# Nanobody variants against a fungal glycolipid transfer protein domain

The target is a glycolipid transfer protein domain-containing protein from Basidiomycota: MAPYLERVKSFADVPVTDAGVDTLQFLEACEGLVGLFDLLGSTAFAVVQSDLRGNITKVRTRYDAHPAQSGTLEQLVENEKGEKKRVATEGLMWLLRGLSFTCKSLQNAQGDKTQELAPAFTKGYENSLKQYHNFVVKGVFSVAMKACPYRKDFYAKLAADPEGGEPASQEKVDAELDKWLAALDAIVKRMEEFYAKGGHSKGL

The starting binder is a nanobody: QLQLVESGGGLVQAGGSLRLSCTASGSPKIMGWFRQGPGKEREFVAYIIVKVGSTYYADSVKGRFTISRDNAKNTLYLQMNSLKSEDTAVYYCAAVFNLISGPNVWGKGTRVTVSS

Structure prediction before any mutation:
Amino acid sequence: MAPYLERVKSFADVPVTDAGVDTLQFLEACEGLVGLFDLLGSTAFAVVQSDLRGNITKVRTRYDAHPAQSGTLEQLVENEKGEKKRVATEGLMWLLRGLSFTCKSLQNAQGDKTQELAPAFTKGYENSLKQYHNFVVKGVFSVAMKACPYRKDFYAKLAADPEGGEPASQEKVDAELDKWLAALDAIVKRMEEFYAKGGHSKGL
Amino acid sequence: QLQLVESGGGLVQAGGSLRLSCTASGSPKIMGWFRQGPGKEREFVAYIIVKVGSTYYADSVKGRFTISRDNAKNTLYLQMNSLKSEDTAVYYCAAVFNLISGPNVWGKGTRVTVSS
Repeated sequence: MAPYLERVKSFADVPVTDAGVDTLQFLEACEGLVGLFDLLGSTAFAVVQSDLRGNITKVRTRYDAHPAQSGTLEQLVENEKGEKKRVATEGLMWLLRGLSFTCKSLQNAQGDKTQELAPAFTKGYENSLKQYHNFVVKGVFSVAMKACPYRKDFYAKLAADPEGGEPASQEKVDAELDKWLAALDAIVKRMEEFYAKGGHSKGL
Repeated sequence: QLQLVESGGGLVQAGGSLRLSCTASGSPKIMGWFRQGPGKEREFVAYIIVKVGSTYYADSVKGRFTISRDNAKNTLYLQMNSLKSEDTAVYYCAAVFNLISGPNVWGKGTRVTVSS
């Protein structure tokens, strides 16, 4: 009865206003995305999860230290601008790159229902993280992506009710995943534009 | 300071065996072996996820090479059996501390030459 995407904070429910993306609700939604890698069933993706959580922690640590100036992601980044080691700005940059990887990979899978996850994730990696990685990291990701489960098995896990109820229909899973991905994509693109306009990746 | 030191390379006849070792400092999440043969791009050989011990191999070495780690000594090993001339390469030990964002380090390498 409760498929995975209904059991986590959706990116569609993260407030986005003229002031920016709500920091705490964004981080909560990121935890749901990190948990999605458990459904892939590969210990190689556990290292991806750990890195994403480390970047979530960098952003959360900044929020906890400066809550009045960190209510949105944009405010958090601007408030850190004068500091030597902009730890949260760098952490958020890498978090967004990991989110972009995940988003593009799953959009590839949704855009071609016959494509298995390994090629979908490989293409997502090529169009997102690969440009930032050395040969060591490229090698690790190559193996991780080959360890993706069959499409059928992953989508069954998305549909499953861990309480033993009837799994959601594939139509419902597809609709929820498309909505989730569209919201994630919009937030990532907004934040990429914000970083570019303000030069926030400079020196990182 | 993060440091990786490889050893164990050398000249060996086809069909023979070698064991490479790598001593690391710090607490990496993944350790692995990569190689670059003459005129070739660098390629993945094997890696181990330190916390859980899961191992992964390139298809070209699966069944012939074994990666392992001594957690107490923070030392990584590559046992190479049934060596072939195409295994000739400089072998690099690598450590991954953060998979997406880094830092990630590798050593100067150790040369393995497999003669026919």

The site is largely helical. Target T43, A44, V47, S50 and D51 line one side, and target H133 to V143 form a mostly hydrophobic stretch on the other, with target L52, W94 and L129 nearby. Numbering is sequential along each chain, not by an antibody scheme, and residues belong to the binder unless marked as the target's.

All structures and outcomes here are a model's predictions, plausible but untested by experiment. Each candidate is compared with the reference, the best design so far.

## I49Q

Problem: Does I49Q improve or worsen predicted binding?

Solution: It improves it. Isoleucine rests against target T43 and A44, whereas glutamine hydrogen-bonds to the target T43 backbone and touches target V47. Satisfying that backbone probably outweighs losing the bond from Y47 to target V140. Q49 joins the reference.

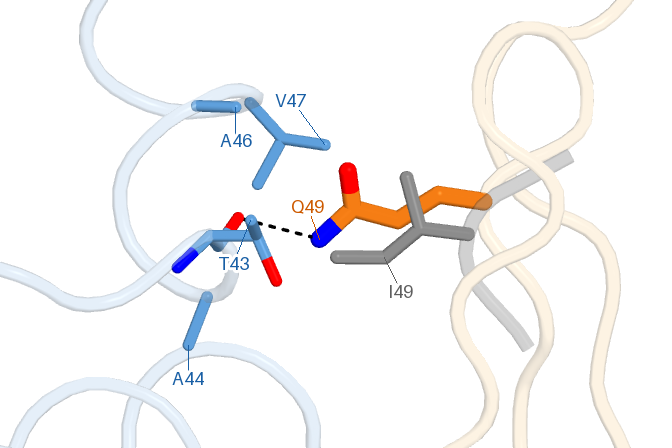
I49Q beside target T43, A44 and V47, with the old side chain gray, the new one orange and the target blue. These views use one predicted model apiece and draw its polar contacts as dashes; only those that persist from model to model count as bonds in the text.

## K29L

Problem: Is the K29L candidate expected to bind better than the reference?

Solution: No, far more poorly. Leucine touches target V47 but cannot keep lysine's hydrogen bond to target S50, and I100 loses contacts with target D51 and L52. This edge of the site seems to prefer a polar or positive partner.

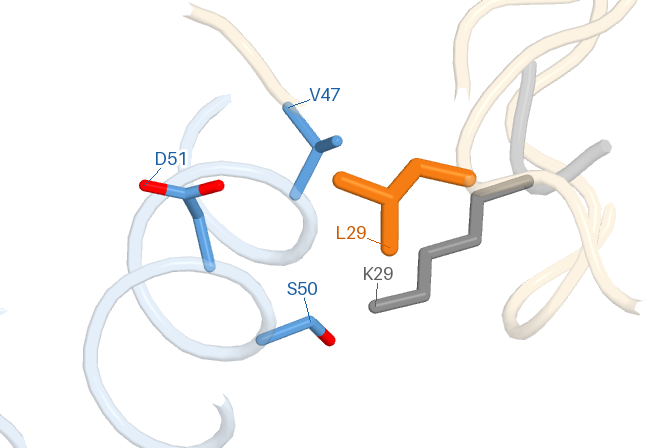
K29L beside target V47, S50 and D51.

## Y56M

Problem: Does the Y56M candidate lose predicted affinity?

Solution: Yes, a great deal. Methionine still lies against target A44 and V143, but tyrosine's hydrogen bonds to target T43 and the target A44 backbone disappear. Hydrophobic contact alone appears insufficient.

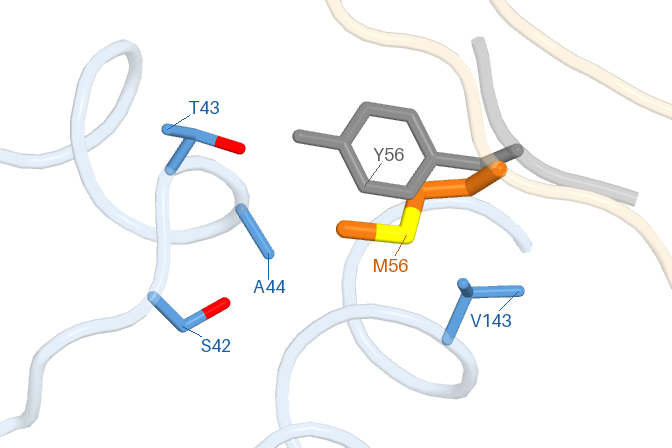
Y56M beside target T43, A44 and V143.

## Q49M

Problem: Does Q49M help or hurt modelled binding?

Solution: It hurts. Methionine contacts target A44 and V47 but gives up the bond to the target T43 backbone, while S54 and Y56 each lose a hydrogen bond. As with isoleucine, a nonpolar side chain seems to serve less well than the amide.

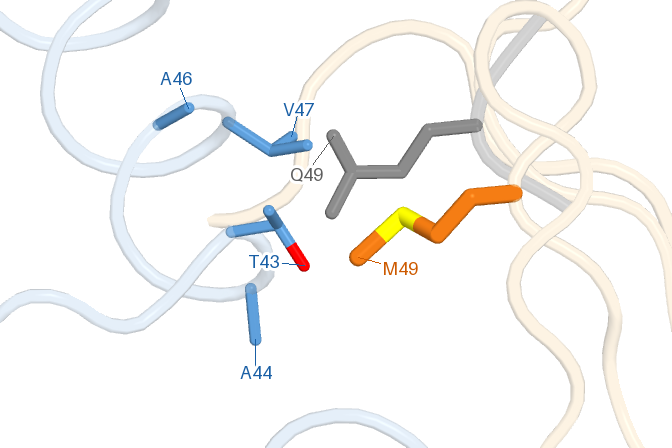
Q49M beside target T43, A44 and V47.

## N98L

Problem: Does N98L make a better predicted binder?

Solution: No, a much poorer one. Asparagine only grazes target D51, and with leucine the complex cannot be modelled reliably. A greasy group may be unwelcome beside that carboxylate, but there are no dependable contacts to confirm this.

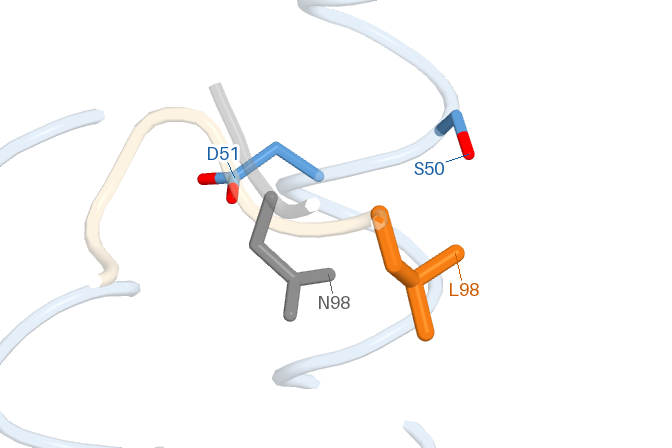
N98L beside target S50 and D51.

## M31L and N98D

Problem: Do M31L and N98D together cost affinity?

Solution: No, predicted affinity rises. Neither residue at 31 keeps steady contact with the target, and D98 brings a like charge close to target D51, which is normally unfavorable. K29 also loses its bond to target S50. These contacts do not explain the gain, and neither replacement can be credited alone. Both join the reference.

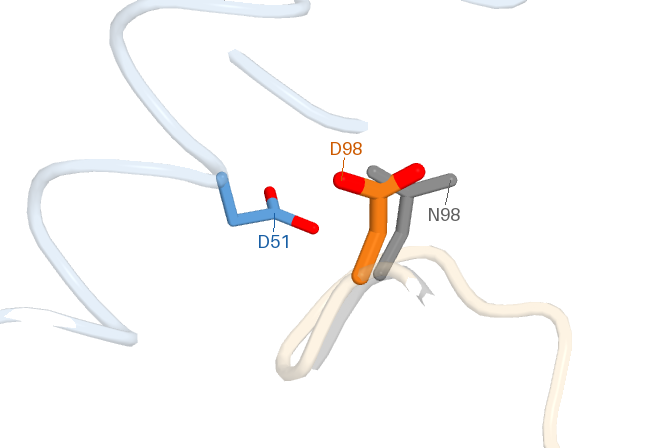
N98D beside target D51.

## N104I

Problem: Does N104I strengthen or weaken computed binding?

Solution: It weakens it greatly. Asparagine hydrogen-bonds to target N134, which isoleucine's side chain cannot do. That loss is a possible cause, though the candidate has no trustworthy placement on the target.

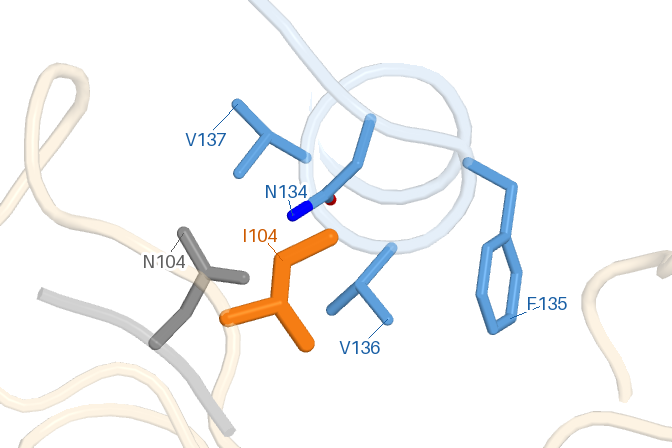
N104I, overlaid on the reference's pose, beside target N134, V136 and V137.

## I100W

Problem: Is I100W predicted to outperform the reference?

Solution: No, it falls far short. Isoleucine nestles among target L52, W94, L129 and F141 while its backbone bonds to target D51 and H133. Tryptophan loses those bonds and the target L52 contact, suggesting that its bulk displaces the binder loop.

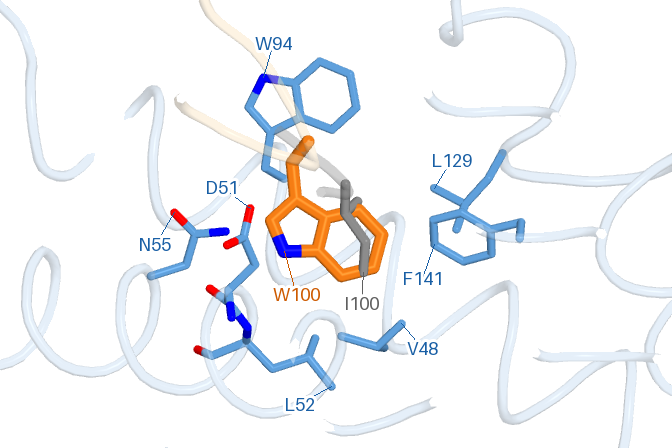
I100W among target D51, L52, W94, L129 and F141.

## V96L

Problem: Is V96L expected to lose affinity?

Solution: Yes, heavily. Valine only brushes target V136, while leucine presses on target V136 and V137. Meanwhile I100 loses its backbone bond to target D51 and its contact with target L52, so the added packing may shift the loop.

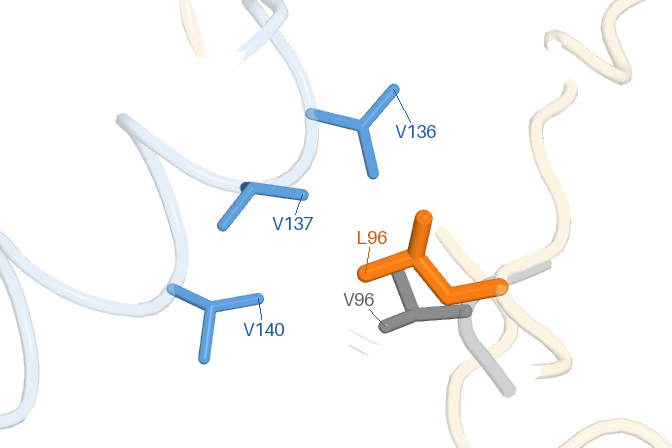
V96L beside target V136, V137 and V140.

## I100L

Problem: Does I100L improve or worsen modelled binding?

Solution: It worsens it. Leucine retains most of isoleucine's contacts but loses target L52 and the backbone bond to target H133, and S101 stops bonding to target D51. Since these side chains are isomers, branching pattern probably matters.

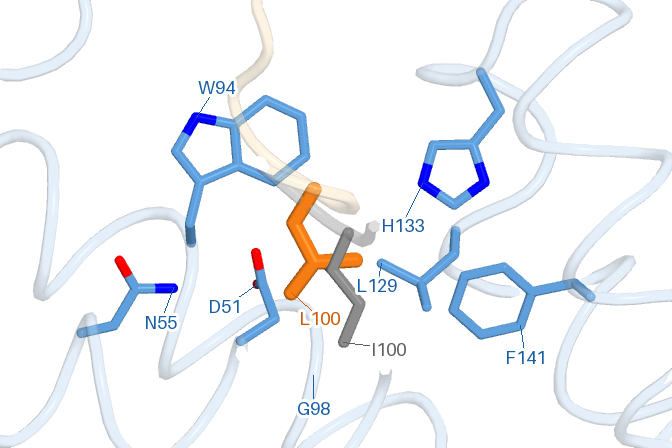
I100L among target D51, W94, L129, H133 and F141.

## Y56F and D98G

Problem: Is the candidate with Y56F and D98G a better binder?

Solution: No, it is predicted to be poorer. Phenylalanine preserves the packing but, lacking a hydroxyl, drops the bonds to target T43 and A44. Glycine removes the like charge near target D51 and may loosen the loop. The lost bonds echo Y56M, although the two replacements' effects cannot be separated.

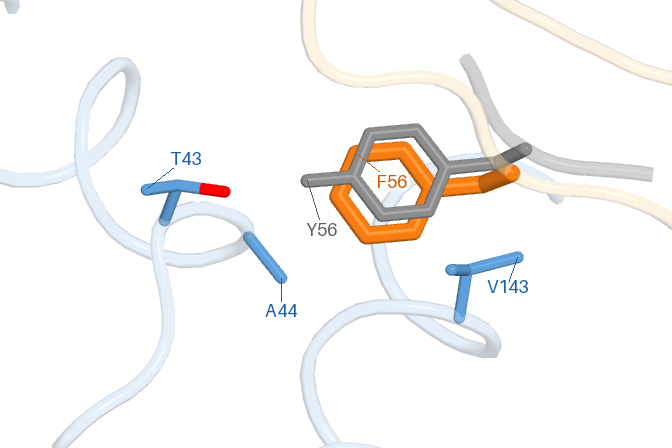
Y56F beside target T43, A44 and V143.

## I100A

Problem: Does I100A reduce predicted affinity?

Solution: Yes, sharply. Of isoleucine's partners, alanine reaches only target W94, and the backbone bonds to target D51 and H133 vanish. A methyl group is probably too small to fill this pocket.

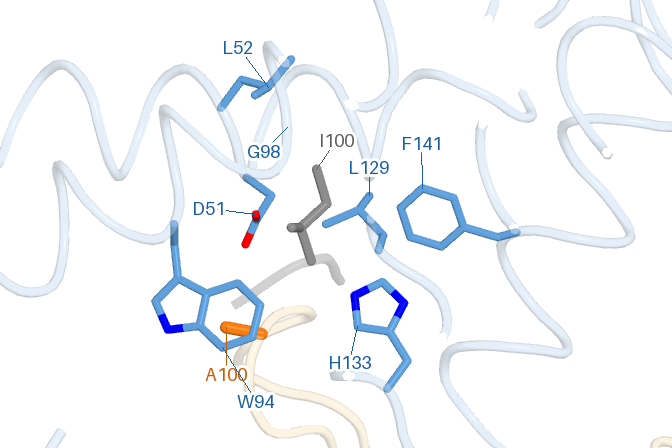
I100A among target L52, W94, L129 and F141.

## V96Y

Problem: Does V96Y help or hurt computed binding?

Solution: It hurts badly. Valine sits just within reach of target V136, while tyrosine yields no reliable bound arrangement. Crowding by the large ring is plausible but unconfirmed.

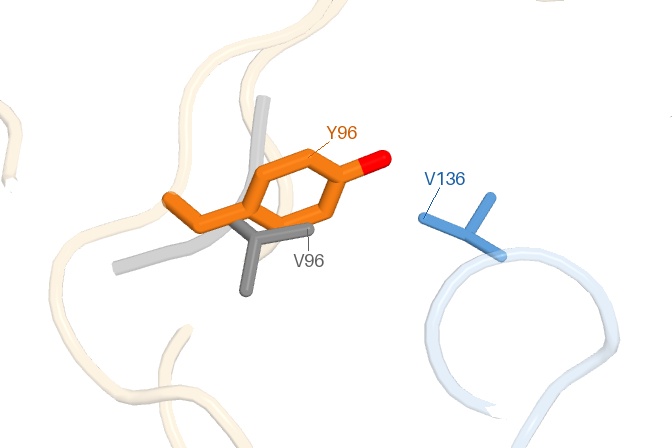
V96Y beside target V136.

## P103E

Problem: Is the P103E candidate predicted to bind better than the reference?

Solution: Yes, it is. Neither proline nor glutamate contacts the target steadily. Elsewhere K29 gains a salt bridge to target D51 and contact with target V47, although I100 loses its backbone bond to target D51. The benefit may be indirect, through a change in loop shape. E103 joins the reference.

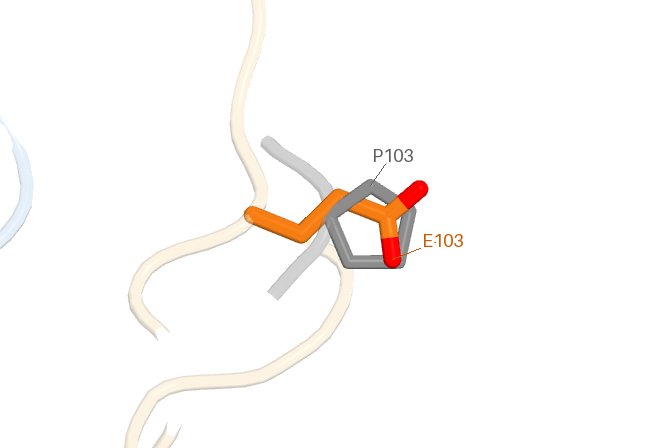
P103E, with no target residue near enough to draw.

## N104M

Problem: Does the N104M candidate lose modelled affinity?

Solution: Yes, by a wide margin. Methionine touches target N134 and V136 but lacks asparagine's hydrogen bond to the former and its contact with target V137. Together with N104I, this suggests the position needs a compact hydrogen-bonding group.

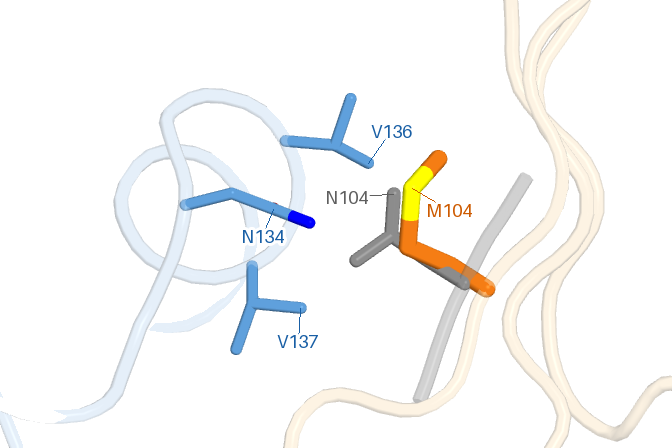
N104M beside target N134, V136 and V137.

## G53D

Problem: Does G53D improve or worsen predicted binding?

Solution: Neither; it looks neutral. Position 53 has no lasting target contact before or after, and the loss of the bond from S54 to target T43 appears tolerable. The reference keeps glycine.

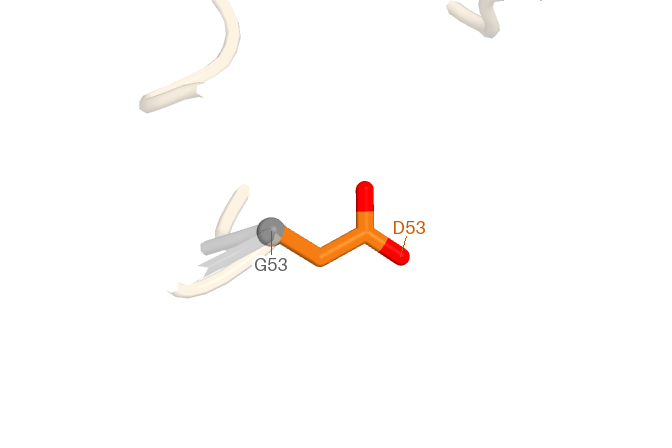
G53D, with no target residue near enough to draw.

## V96I

Problem: Is the V96I candidate expected to be the better binder?

Solution: No, it is on par with the reference. Isoleucine turns light contact with target V136 and V137 into fuller packing and reaches target V140, without evident benefit. Unlike leucine and tyrosine, it shares valine's branching at the beta carbon, which may explain why it fits. The reference keeps valine.

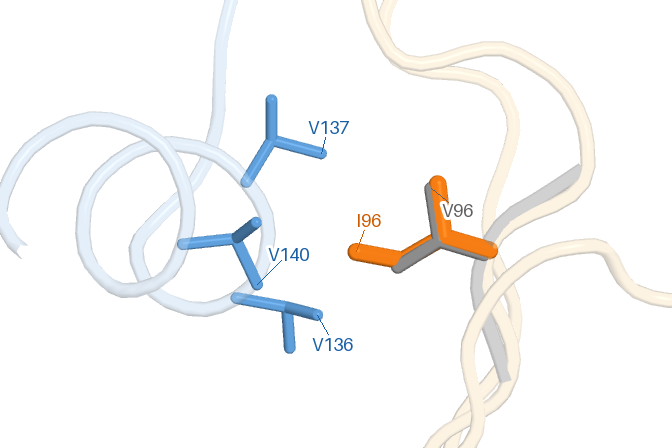
V96I beside target V136, V137 and V140.

## The final design

The best design overall carries M31L, I49Q, N98D and P103E, and is predicted to bind far better than the start, in a confidently modelled complex: QLQLVESGGGLVQAGGSLRLSCTASGSPKILGWFRQGPGKEREFVAYIQVKVGSTYYADSVKGRFTISRDNAKNTLYLQMNSLKSEDTAVYYCAAVFDLISGENVWGKGTRVTVSS

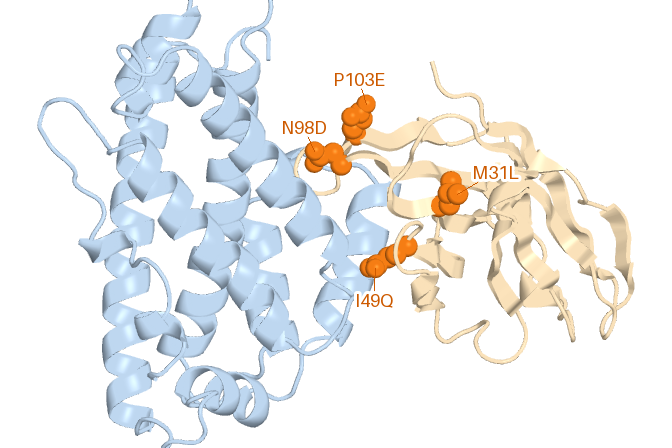
The final complex, with the target pale blue, the binder pale orange and the side chains that differ from the start as orange spheres.

## What this target wants

The predictions favor a closely fitted hydrophobic center with polar groups around it. Isoleucine at 100 suits the pocket of target L52, W94 and L129 better than larger, smaller or differently branched residues. L99, I30, F34, F44 and Y47 cover nearby nonpolar surface, though their importance is untested.

Around that center, they favor Q49 and Y56 bonding to target T43 and A44, N104 bonding to target N134, and K29 beside target S50 and D51. Position 96 does best with valine or isoleucine. E103 and the pairing of L31 with D98 are also favored, for reasons their own contacts leave unclear.

The replacements to avoid are hydrophobic ones at 29, 49, 98 and 104, those that remove hydrogen bonding at 56, and leucine or tyrosine at 96. In these models, extra nonpolar contact does not make up for a lost polar partner or a poorly fitting loop.